# Nanobody side chains against a GAF domain

The target was a GAF domain-containing protein from Actinomycetes.

Target sequence: MPAPHRGSMRPDDGDAFRHCVRLARRETGLPLVFGGRVGTGGLRLTEFAGARTDAIRGLHVARGRGLGGVVLEHGRPHAVTDYVPATTITHDYDDPVRGEGIRSIVAAPVTVRGGVRGVLYAAVRDVHPLGDRATTALSELSRRLAGELAVRDEVDRR

Starting nanobody, numbered sequentially along the chain: EVQLVESGGGLVQPGGSLRLSCAASGFSISRYLMAWFRQAPGKEREGVSGIYVFLGSTYYADSVKGRFTISSDNAKNTVYLQMNSLRPEDTAVYYCARAPEGVFLTDKEKDFDYWGKGTLVTVSS

Co-folded model of the target and the binder:
């Protein structure tokens, strides 16, 4: 029987990410929104709305690698209109990305007190520029999530 | 519930113009792909134009490019089709349609889940 190891006195931050991912998909209408929290050595992709497969579930994304790794390292949003030929990211994750059919994608950091706590993504399965509208929407939702995490952190300190 | 109500059809001479409206209720158009289809007598229903409202992304059938313009007004929850330089072959019943949440740009009839009753456009001398 598994035992609780963390969050026995506080909600798991995974629920905040899950809620935000669901809200982001509802607000944008985009076919795929997902996210992951920073852990040892990078991100783990754990929260999804609109996924058709399990190809990217649980994927570990290293700092500086792939789209999420670039966002984690630089602390600012990044987008690619076509993931497949993109030259602004490394291609360590091409098989899972292809498995979910991701083509155009944007990611934004969830930053709390100057530290990136996670990354949120929105994607479509066609080559189509997502533009400033998608980046702005995702960044706003990331900022709201960051505010919730900051409140949780402050409660824990008290 | 979800309703789509088309208006603006009628009889017009070749070379003329019409503006179709699709008033949506029961949902916000702002996060959906909205499209116009048409069906001429004896023909299959075909895609005319669509707009993914959140991004403002549009598409047009080749037969209407340069003559038709799709647009939206989120405050009125309405999609428009401005049809210029009309030809007799544009005669059809025009339908407004909505794709399900999470569907991106498609012109395939089977990918749309809600339909208006249509408005008749006749282009004739």
């Amino acid at each position: 029987m598994p035992a609780p190891h963390r969050g026995s006195m506080r909600p798991d931050d995974g629920d905040a990410f899950r809620h935000c991912v669901r809200l982001a998909r509802r607000e944008t209408g985009l076919p795929l929104v997902f996210g992951g929290r920073v852990g040892t050595g990078g991100l783990r992709l754990t929260e999804f709305a609109g996924a058709r497969t399990d190809a990217i579930r649980g994927l570990h994304v290293a700092r500086g690698r792939g789209l999420g790794g670039v966002v984690l390292e630089h602390g600012r949003p990044h987008a690619v209109t076509d993931y497949v030929p993109a030259t602004t990211i490394t291609h360590d994750y091409d098989d899972p990305v292809r498995g979910e059919g991701i083509r155009s994608i944007v990611a934004a950091p969830v930053t709390v007190r100057g530290g990136v706590r996670g990354v949120l993504y929105a994607a479509v399965r066609d080559v189509h520029p997502l533009g400033d509208r998608a980046t702005t929407a995702l960044s706003e939702l990331s900022r709201r999530l960051a505010g919730e995490l900051a409140v949780r952190d402050e409660v824990d300190r008290r | 519930e979800v309703q789509l109500v088309e208006s603006g059809g009628g009889l017009v001479q070749p070379g003329g113009s019409l503006r179709l409206s699709c008033a949506a209720s029961g949902f916000s158009i702002s996060r959906y792909l909205m499209a116009w289809f048409r069906q001429a007598p004896g023909k299959e229903r075909e895609g005319v134009s669509g707009i993914y409202v959140f991004l403002g992304s549009t598409y047009y059938a080749d037969s209407v490019k340069g003559r038709f313009t799709i647009s939206s007004d989120n405050a009125k929850n309405t999609v428009y089709l401005q049809m210029n330089s009309l030809r007799p072959e544009d005669t059809a019943v025009y339908y407004c349609a909505r794709a399900p949440e999470g569907v991106f740009l498609t012109d395939k009839e089977k990918d749309f889940d809600y339909w208006g009753k249509g408005t008749l456009v006749t282009v004739s001398s």

All structures and binding effects here were predicted rather than measured, and may be mistaken.

## Across the three CDR loops

The first mutant combined L55V in CDR2 with L105F in CDR3, and predicted binding was reduced. One leucine became smaller and the other aromatic. Neither the mutant nor the starting nanobody, which served as the reference, could be placed reliably on the target, so no contacts explained the difference.

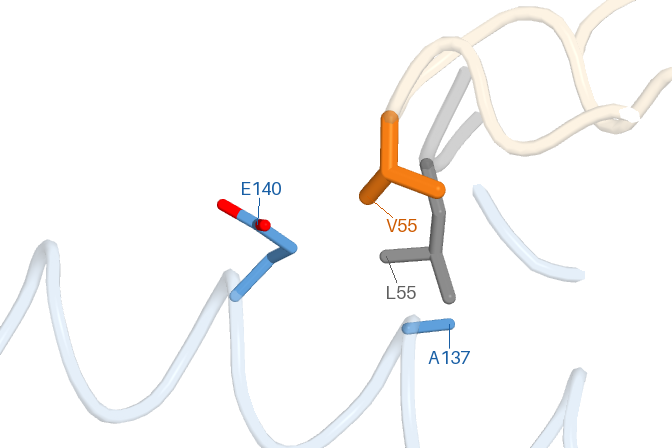
L55V near target Ala137 and Glu140, with the reference overlaid on the mutant's pose; close-ups show old side chains in gray, new ones in orange and target residues in blue. In every panel, a dashed line is a polar contact in that particular model; the text goes by what most predictions agree on, which may be fewer bonds.

R31T in CDR1 with A99G in CDR3 reduced predicted binding. The pair removed a positive charge and allowed more backbone flexibility, but the binding position remained uncertain.

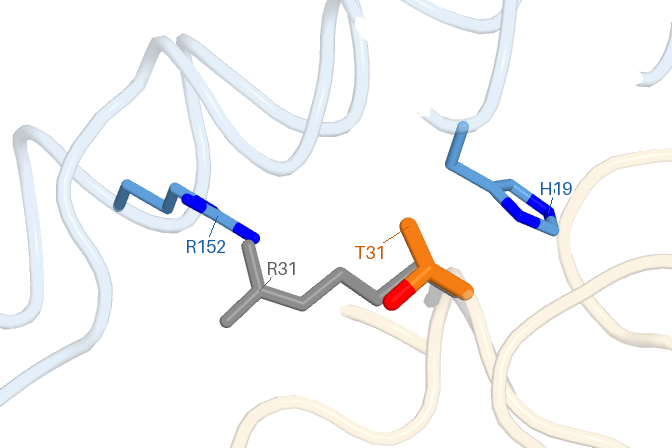
R31T near target His19 and Arg152, with the reference overlaid on the mutant's pose.

With S57K and G102A, predicted binding was reduced. CDR2 gained a long, charged side chain and CDR3 lost a flexible glycine. Again there was no trustworthy interface to inspect.

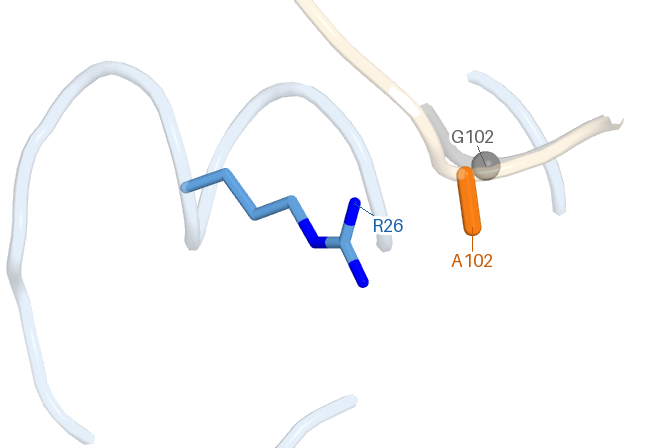
G102A near target Arg26, with the reference overlaid on the mutant's pose.

Pairing F54M with F104I reduced predicted binding. Both substitutions kept a hydrophobic side chain while giving up a flat ring, and the nanobody still found no settled position.

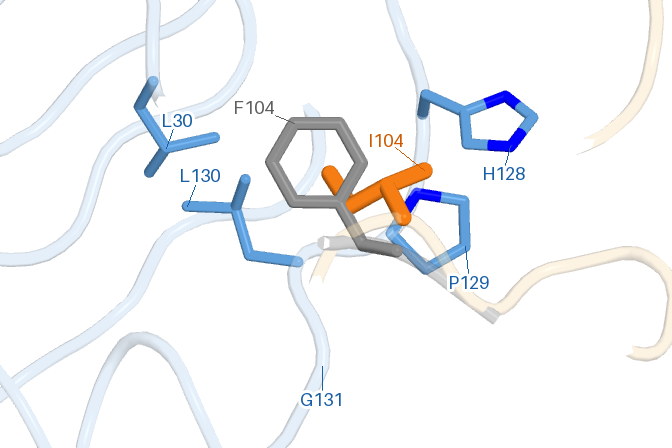
F104I near target Leu30, His128 and Leu130, with the reference overlaid on the mutant's pose.

The mutant carrying Y52L and G102A had reduced predicted binding and no dependable placement. G102A had now appeared in two unfavorable pairs, although never alone.

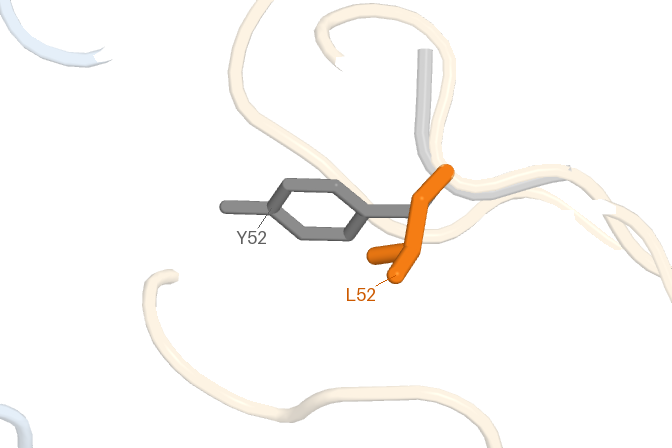
Y52L, with the reference overlaid on the mutant's pose and no target residue close enough to draw.

For F54I with L55W, predicted binding was reduced. These substitutions shifted aromatic bulk one position along CDR2 without producing a well-defined complex.

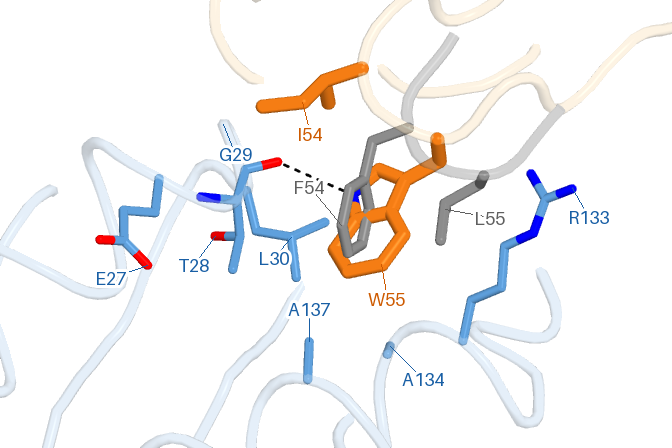
L55W and F54I near target Thr28, Leu30, Arg133 and Ala137.

Y52D together with F54N reduced predicted binding. Two CDR2 rings gave way to small polar groups, and the contacts remained too uncertain to interpret. The starting sequence was still the reference.

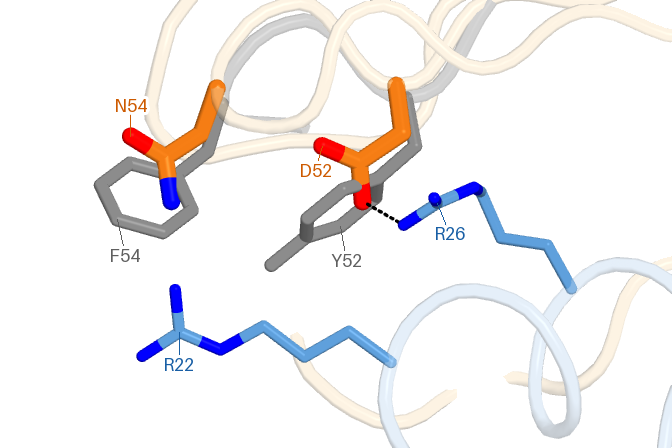
F54N and Y52D near target Arg22 and Arg26, with the reference overlaid on the mutant's pose.

## CDR1 and CDR3

R31T was next paired with D107S, and predicted binding was improved. The nanobody now took up a well-defined position, with its Thr31 against Glu27 and Thr28 in a target helix. Ser107 in CDR3 made no lasting contact.

A compact threonine may have fitted against that helix more easily than a long arginine. Yet R31T had been unfavorable alongside A99G, so its partner mattered: either Gly99 had masked a benefit, or removing the charge of Asp107 helped indirectly. Both substitutions were carried forward in the new reference.

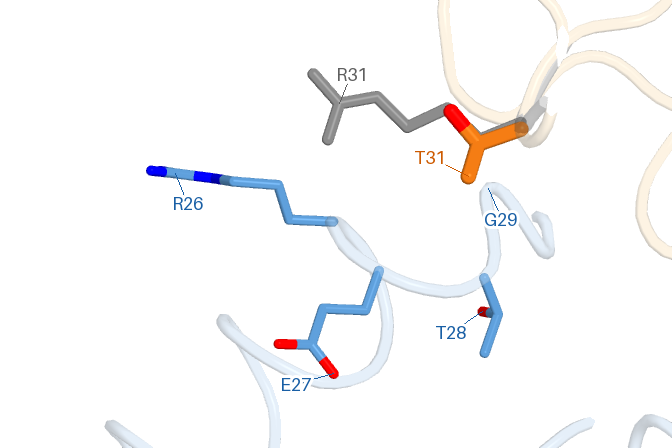
R31T beside target Arg26, Glu27, Thr28 and Gly29.

S28T with P100K left predicted binding essentially unchanged. Neither binder position touched the target consistently before or after, which may explain why even exchanging a rigid proline for a charged lysine was tolerated. The pair was not kept.

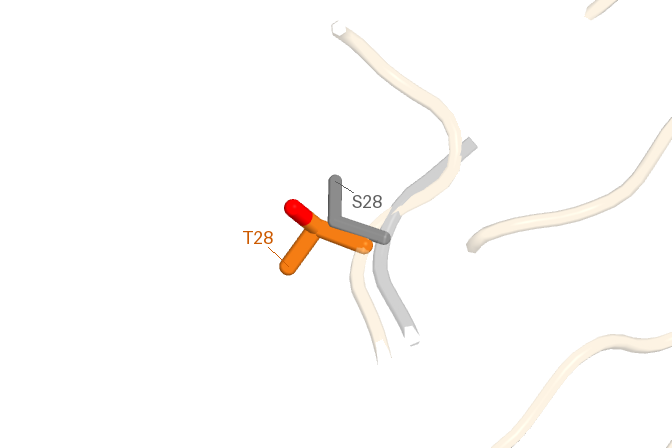
S28T in the binder, with no target residue close enough to draw.

## The aromatic positions of CDR2 and CDR3

With Y52L and F104Y, predicted binding was sharply reduced. In the reference, the binder's Tyr52 had hydrogen-bonded to the backbone of target Thr28, Gly29 and Leu30 while resting on the latter two, in the loop after the helix. The binder's Phe104 had lain against target Val124 and His128.

The mutant could no longer be placed reliably. Leucine offered neither a ring nor a hydrogen-bonding group at 52, while tyrosine brought a hydroxyl to a partly nonpolar contact at 104. Either could have been responsible.

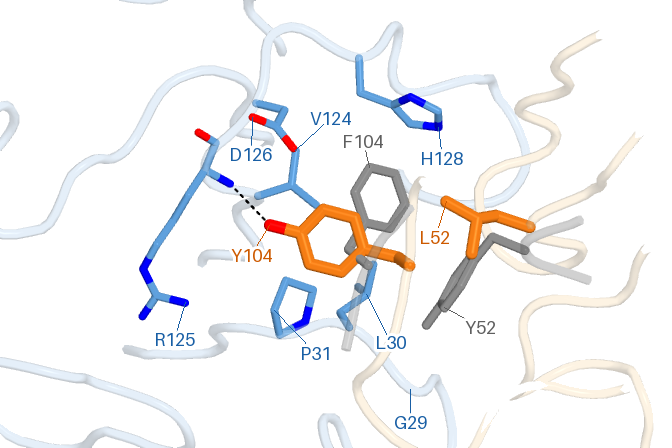
F104Y and Y52L near target Gly29, Leu30, Pro31, Val124 and His128.

Y52F combined with T106S greatly improved predicted binding. The binder's Phe52 still lay on target Gly29 and Leu30, although the hydrogen bonds were gone with the hydroxyl. Its CDR2 neighbors gained contacts: Phe54 reached target Ala137, and Leu55 reached target Leu30 and Ala134. Position 106 had no persistent contact as either threonine or serine.

Plausibly, the ring was the useful part of Tyr52, and losing the hydroxyl let CDR2 settle more closely onto nonpolar surface. Hydrogen bonds need not be a net gain, since their partners must first shed water. An indirect contribution from T106S could not be excluded, and both substitutions entered the reference.

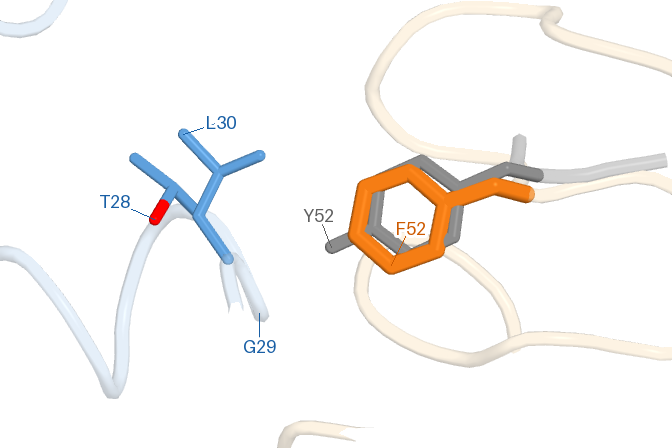
Y52F beside target Thr28, Gly29 and Leu30.

The combination of F54I and E101W strongly reduced predicted binding. The binder's Phe54 had spanned target Thr28, Arg133 and Ala137, all in helices, and formed a backbone hydrogen bond to Arg133. Its Glu101 had only grazed target Arg25.

No clear binding position survived. Branched isoleucine may have covered the helical surface less well than a flat ring, but replacing an acid with bulky tryptophan near a target arginine could also have been costly.

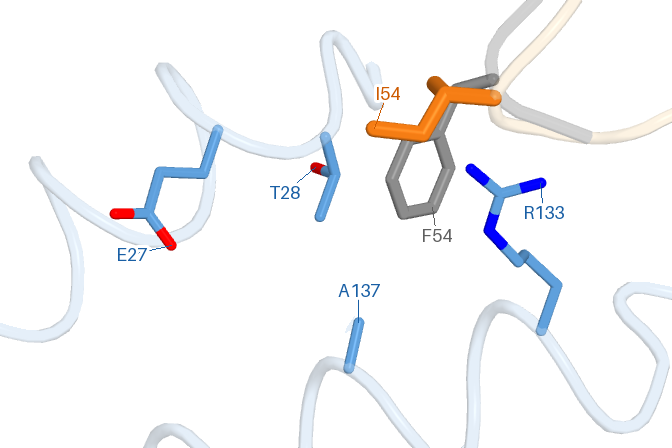
F54I near target Thr28, Arg133 and Ala137, with the mutant overlaid on the reference's pose.

For F54Y with G102R, predicted binding was much reduced, and the placement became uncertain. Tyrosine kept the ring at 54 but added a hydroxyl that may have suited the patch around target Ala137 poorly. Meanwhile, the binder's Gly102 had brushed target Arg25, Gly29 and Pro31, so an arginine there risked both crowding and charge repulsion.

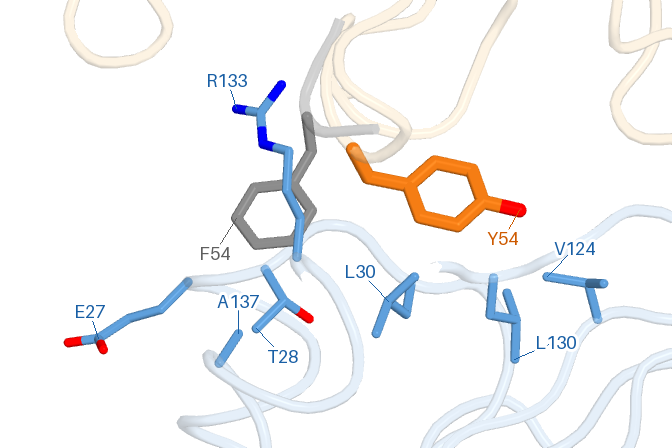
F54Y near target Thr28, Leu30, Arg133 and Ala137.

F52L and F104Y, applied to the current reference, reduced predicted binding by a wide margin. The binder's Phe52 had covered target Gly29 and Leu30, while its Phe104 had contacted target Pro31, Val124, Asp126 and His128. The mutant had no reliable interface.

This time there were no hydrogen bonds to lose at 52. The result therefore pointed toward the missing ring, the added hydroxyl at 104, or both.

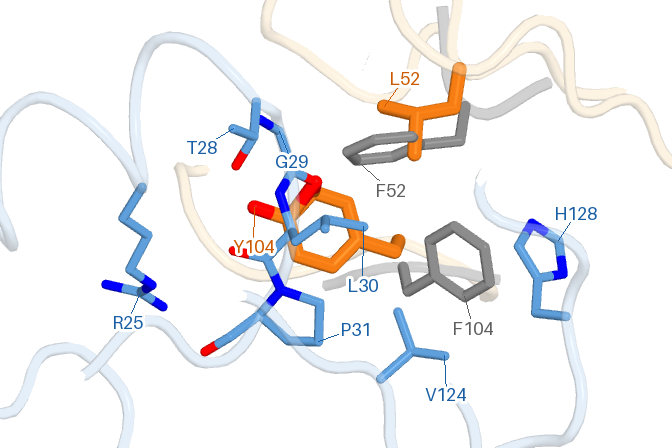
F104Y and F52L near target Gly29, Leu30, Pro31, Val124 and His128.

## Aliphatic positions and their neighbors

The mutant with L55T and G102S showed greatly reduced predicted binding. The binder's Leu55 had nestled among target Leu30, Leu130, Arg133 and Ala134, a largely nonpolar surface if the arginine's hydrocarbon stem was included. Shorter, more polar threonine probably filled this space poorly. Serine also added bulk where Gly102 had skimmed the target, and with the binding position now uncertain, the two effects could not be separated.

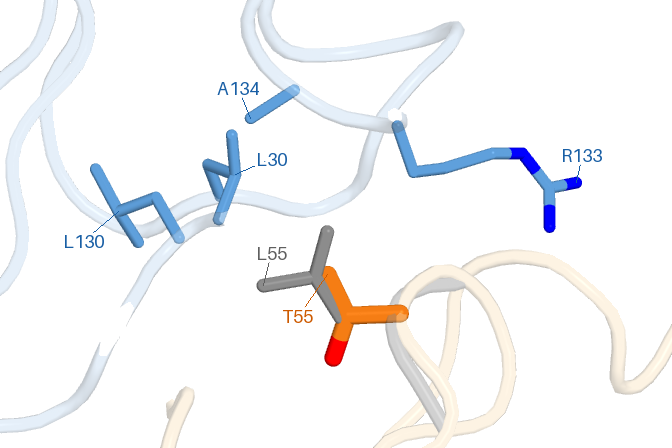
L55T near target Leu30, Leu130, Arg133 and Ala134, with the mutant overlaid on the reference's pose.

When T31V was combined with V103T, predicted binding was improved. In the reference, the binder's Thr31 had rested on target Thr28 alone, whereas Val31 met both Glu27 and Thr28. Valine has nearly the shape of threonine, with a methyl in place of the hydroxyl, and may have suited the carbon atoms of those side chains better. In CDR3, Thr103 lightly touched target Gly29, where Val103 had made no stable contact.

The binder's Phe54 lost its backbone hydrogen bond to target Arg133, and Leu55 lost contact with target Ala134, so the contacts only partly explained the gain. Neither substitution could be credited alone, and the mutant became the reference.

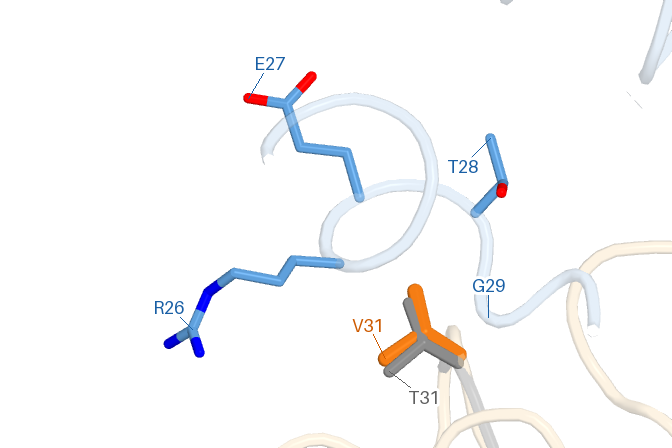
T31V beside target Arg26, Glu27, Thr28 and Gly29.

G102P with F104N produced a large reduction in predicted binding. The binder's Gly102 had passed close to target Arg25, Gly29, Leu30 and Pro31, and its Phe104 had lain across target Pro31, Val124, Asp126 and His128. The mutant lacked a dependable position. Proline may have forced CDR3 out of shape, while small, polar asparagine was unlikely to replace the ring's broad contact.

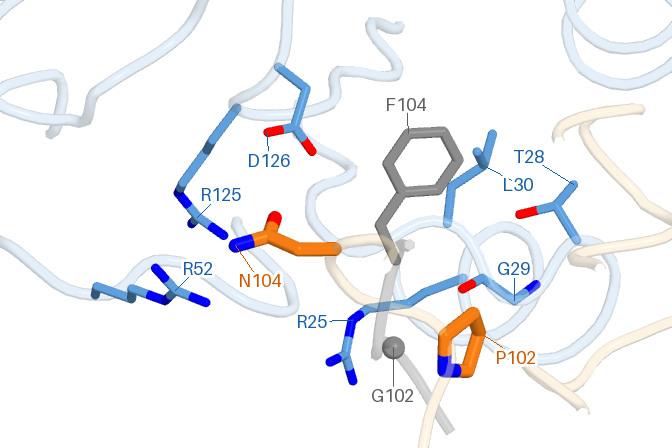
F104N and G102P near target Arg25, Gly29, Leu30 and Asp126, with the mutant overlaid on the reference's pose.

With F54N and L105N, predicted binding was heavily reduced and the interface was no longer well defined. The binder's Phe54 had pressed against target Thr28 and Arg133, whereas its Leu105 had only a glancing contact with target His128. Losing the ring seemed the likelier cause, although Leu105 might have helped to support CDR3.

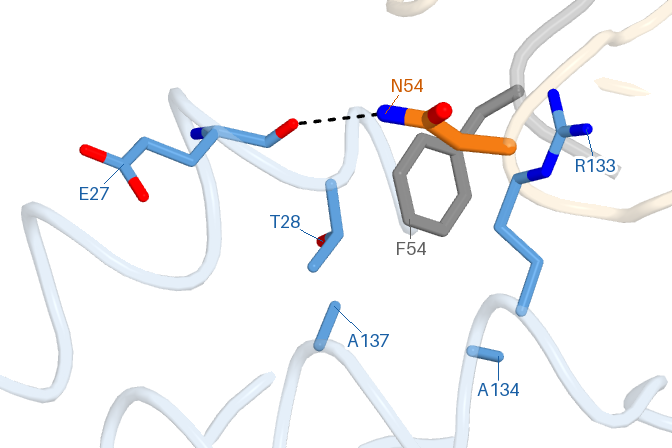
F54N near target Thr28, Arg133, Ala134 and Ala137.

## What the target wants from a binder

The best design was the reference obtained with T31V and V103T. Relative to the start it carried R31V, Y52F, V103T, T106S and D107S, with greatly improved predicted binding and a confidently modelled interface.

Its sequence was: EVQLVESGGGLVQPGGSLRLSCAASGFSISVYLMAWFRQAPGKEREGVSGIFVFLGSTYYADSVKGRFTISSDNAKNTVYLQMNSLRPEDTAVYYCARAPEGTFLSSKEKDFDYWGKGTLVTVSS

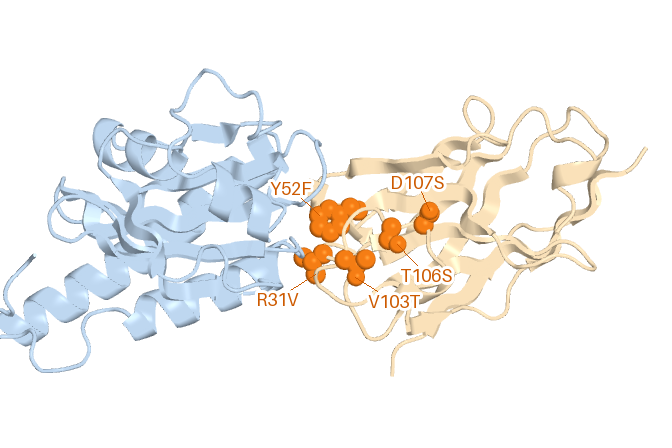
The whole final complex, with the target in pale blue, the binder in pale orange and side chains that differ from the start as orange spheres.

The predictions favored a mostly hydrophobic set of binder side chains around the target's Glu27 to Pro31 stretch. In CDR1, compact Val31 met target Glu27 and Thr28. In CDR2, Phe52 covered target Gly29 and Leu30, Phe54 lay on target Thr28 and Arg133, and Leu55 filled the space by target Leu30, Leu130 and Arg133. In CDR3, Phe104 spanned target Pro31, Val124, Asp126 and His128. Two polar binder residues completed the interface: Ser57 hydrogen-bonded to target His128, and Glu101 rested against target Arg26.

Because substitutions always came in pairs, the lessons for individual positions remained inferences. The predictions favored phenylalanine at binder positions 52, 54 and 104, leucine at 55 and glycine at 102. They argued against removing those rings or adding hydroxyls to them, shortening Leu55, or putting any of the tested side chains at 102, where CDR3 ran close to the target.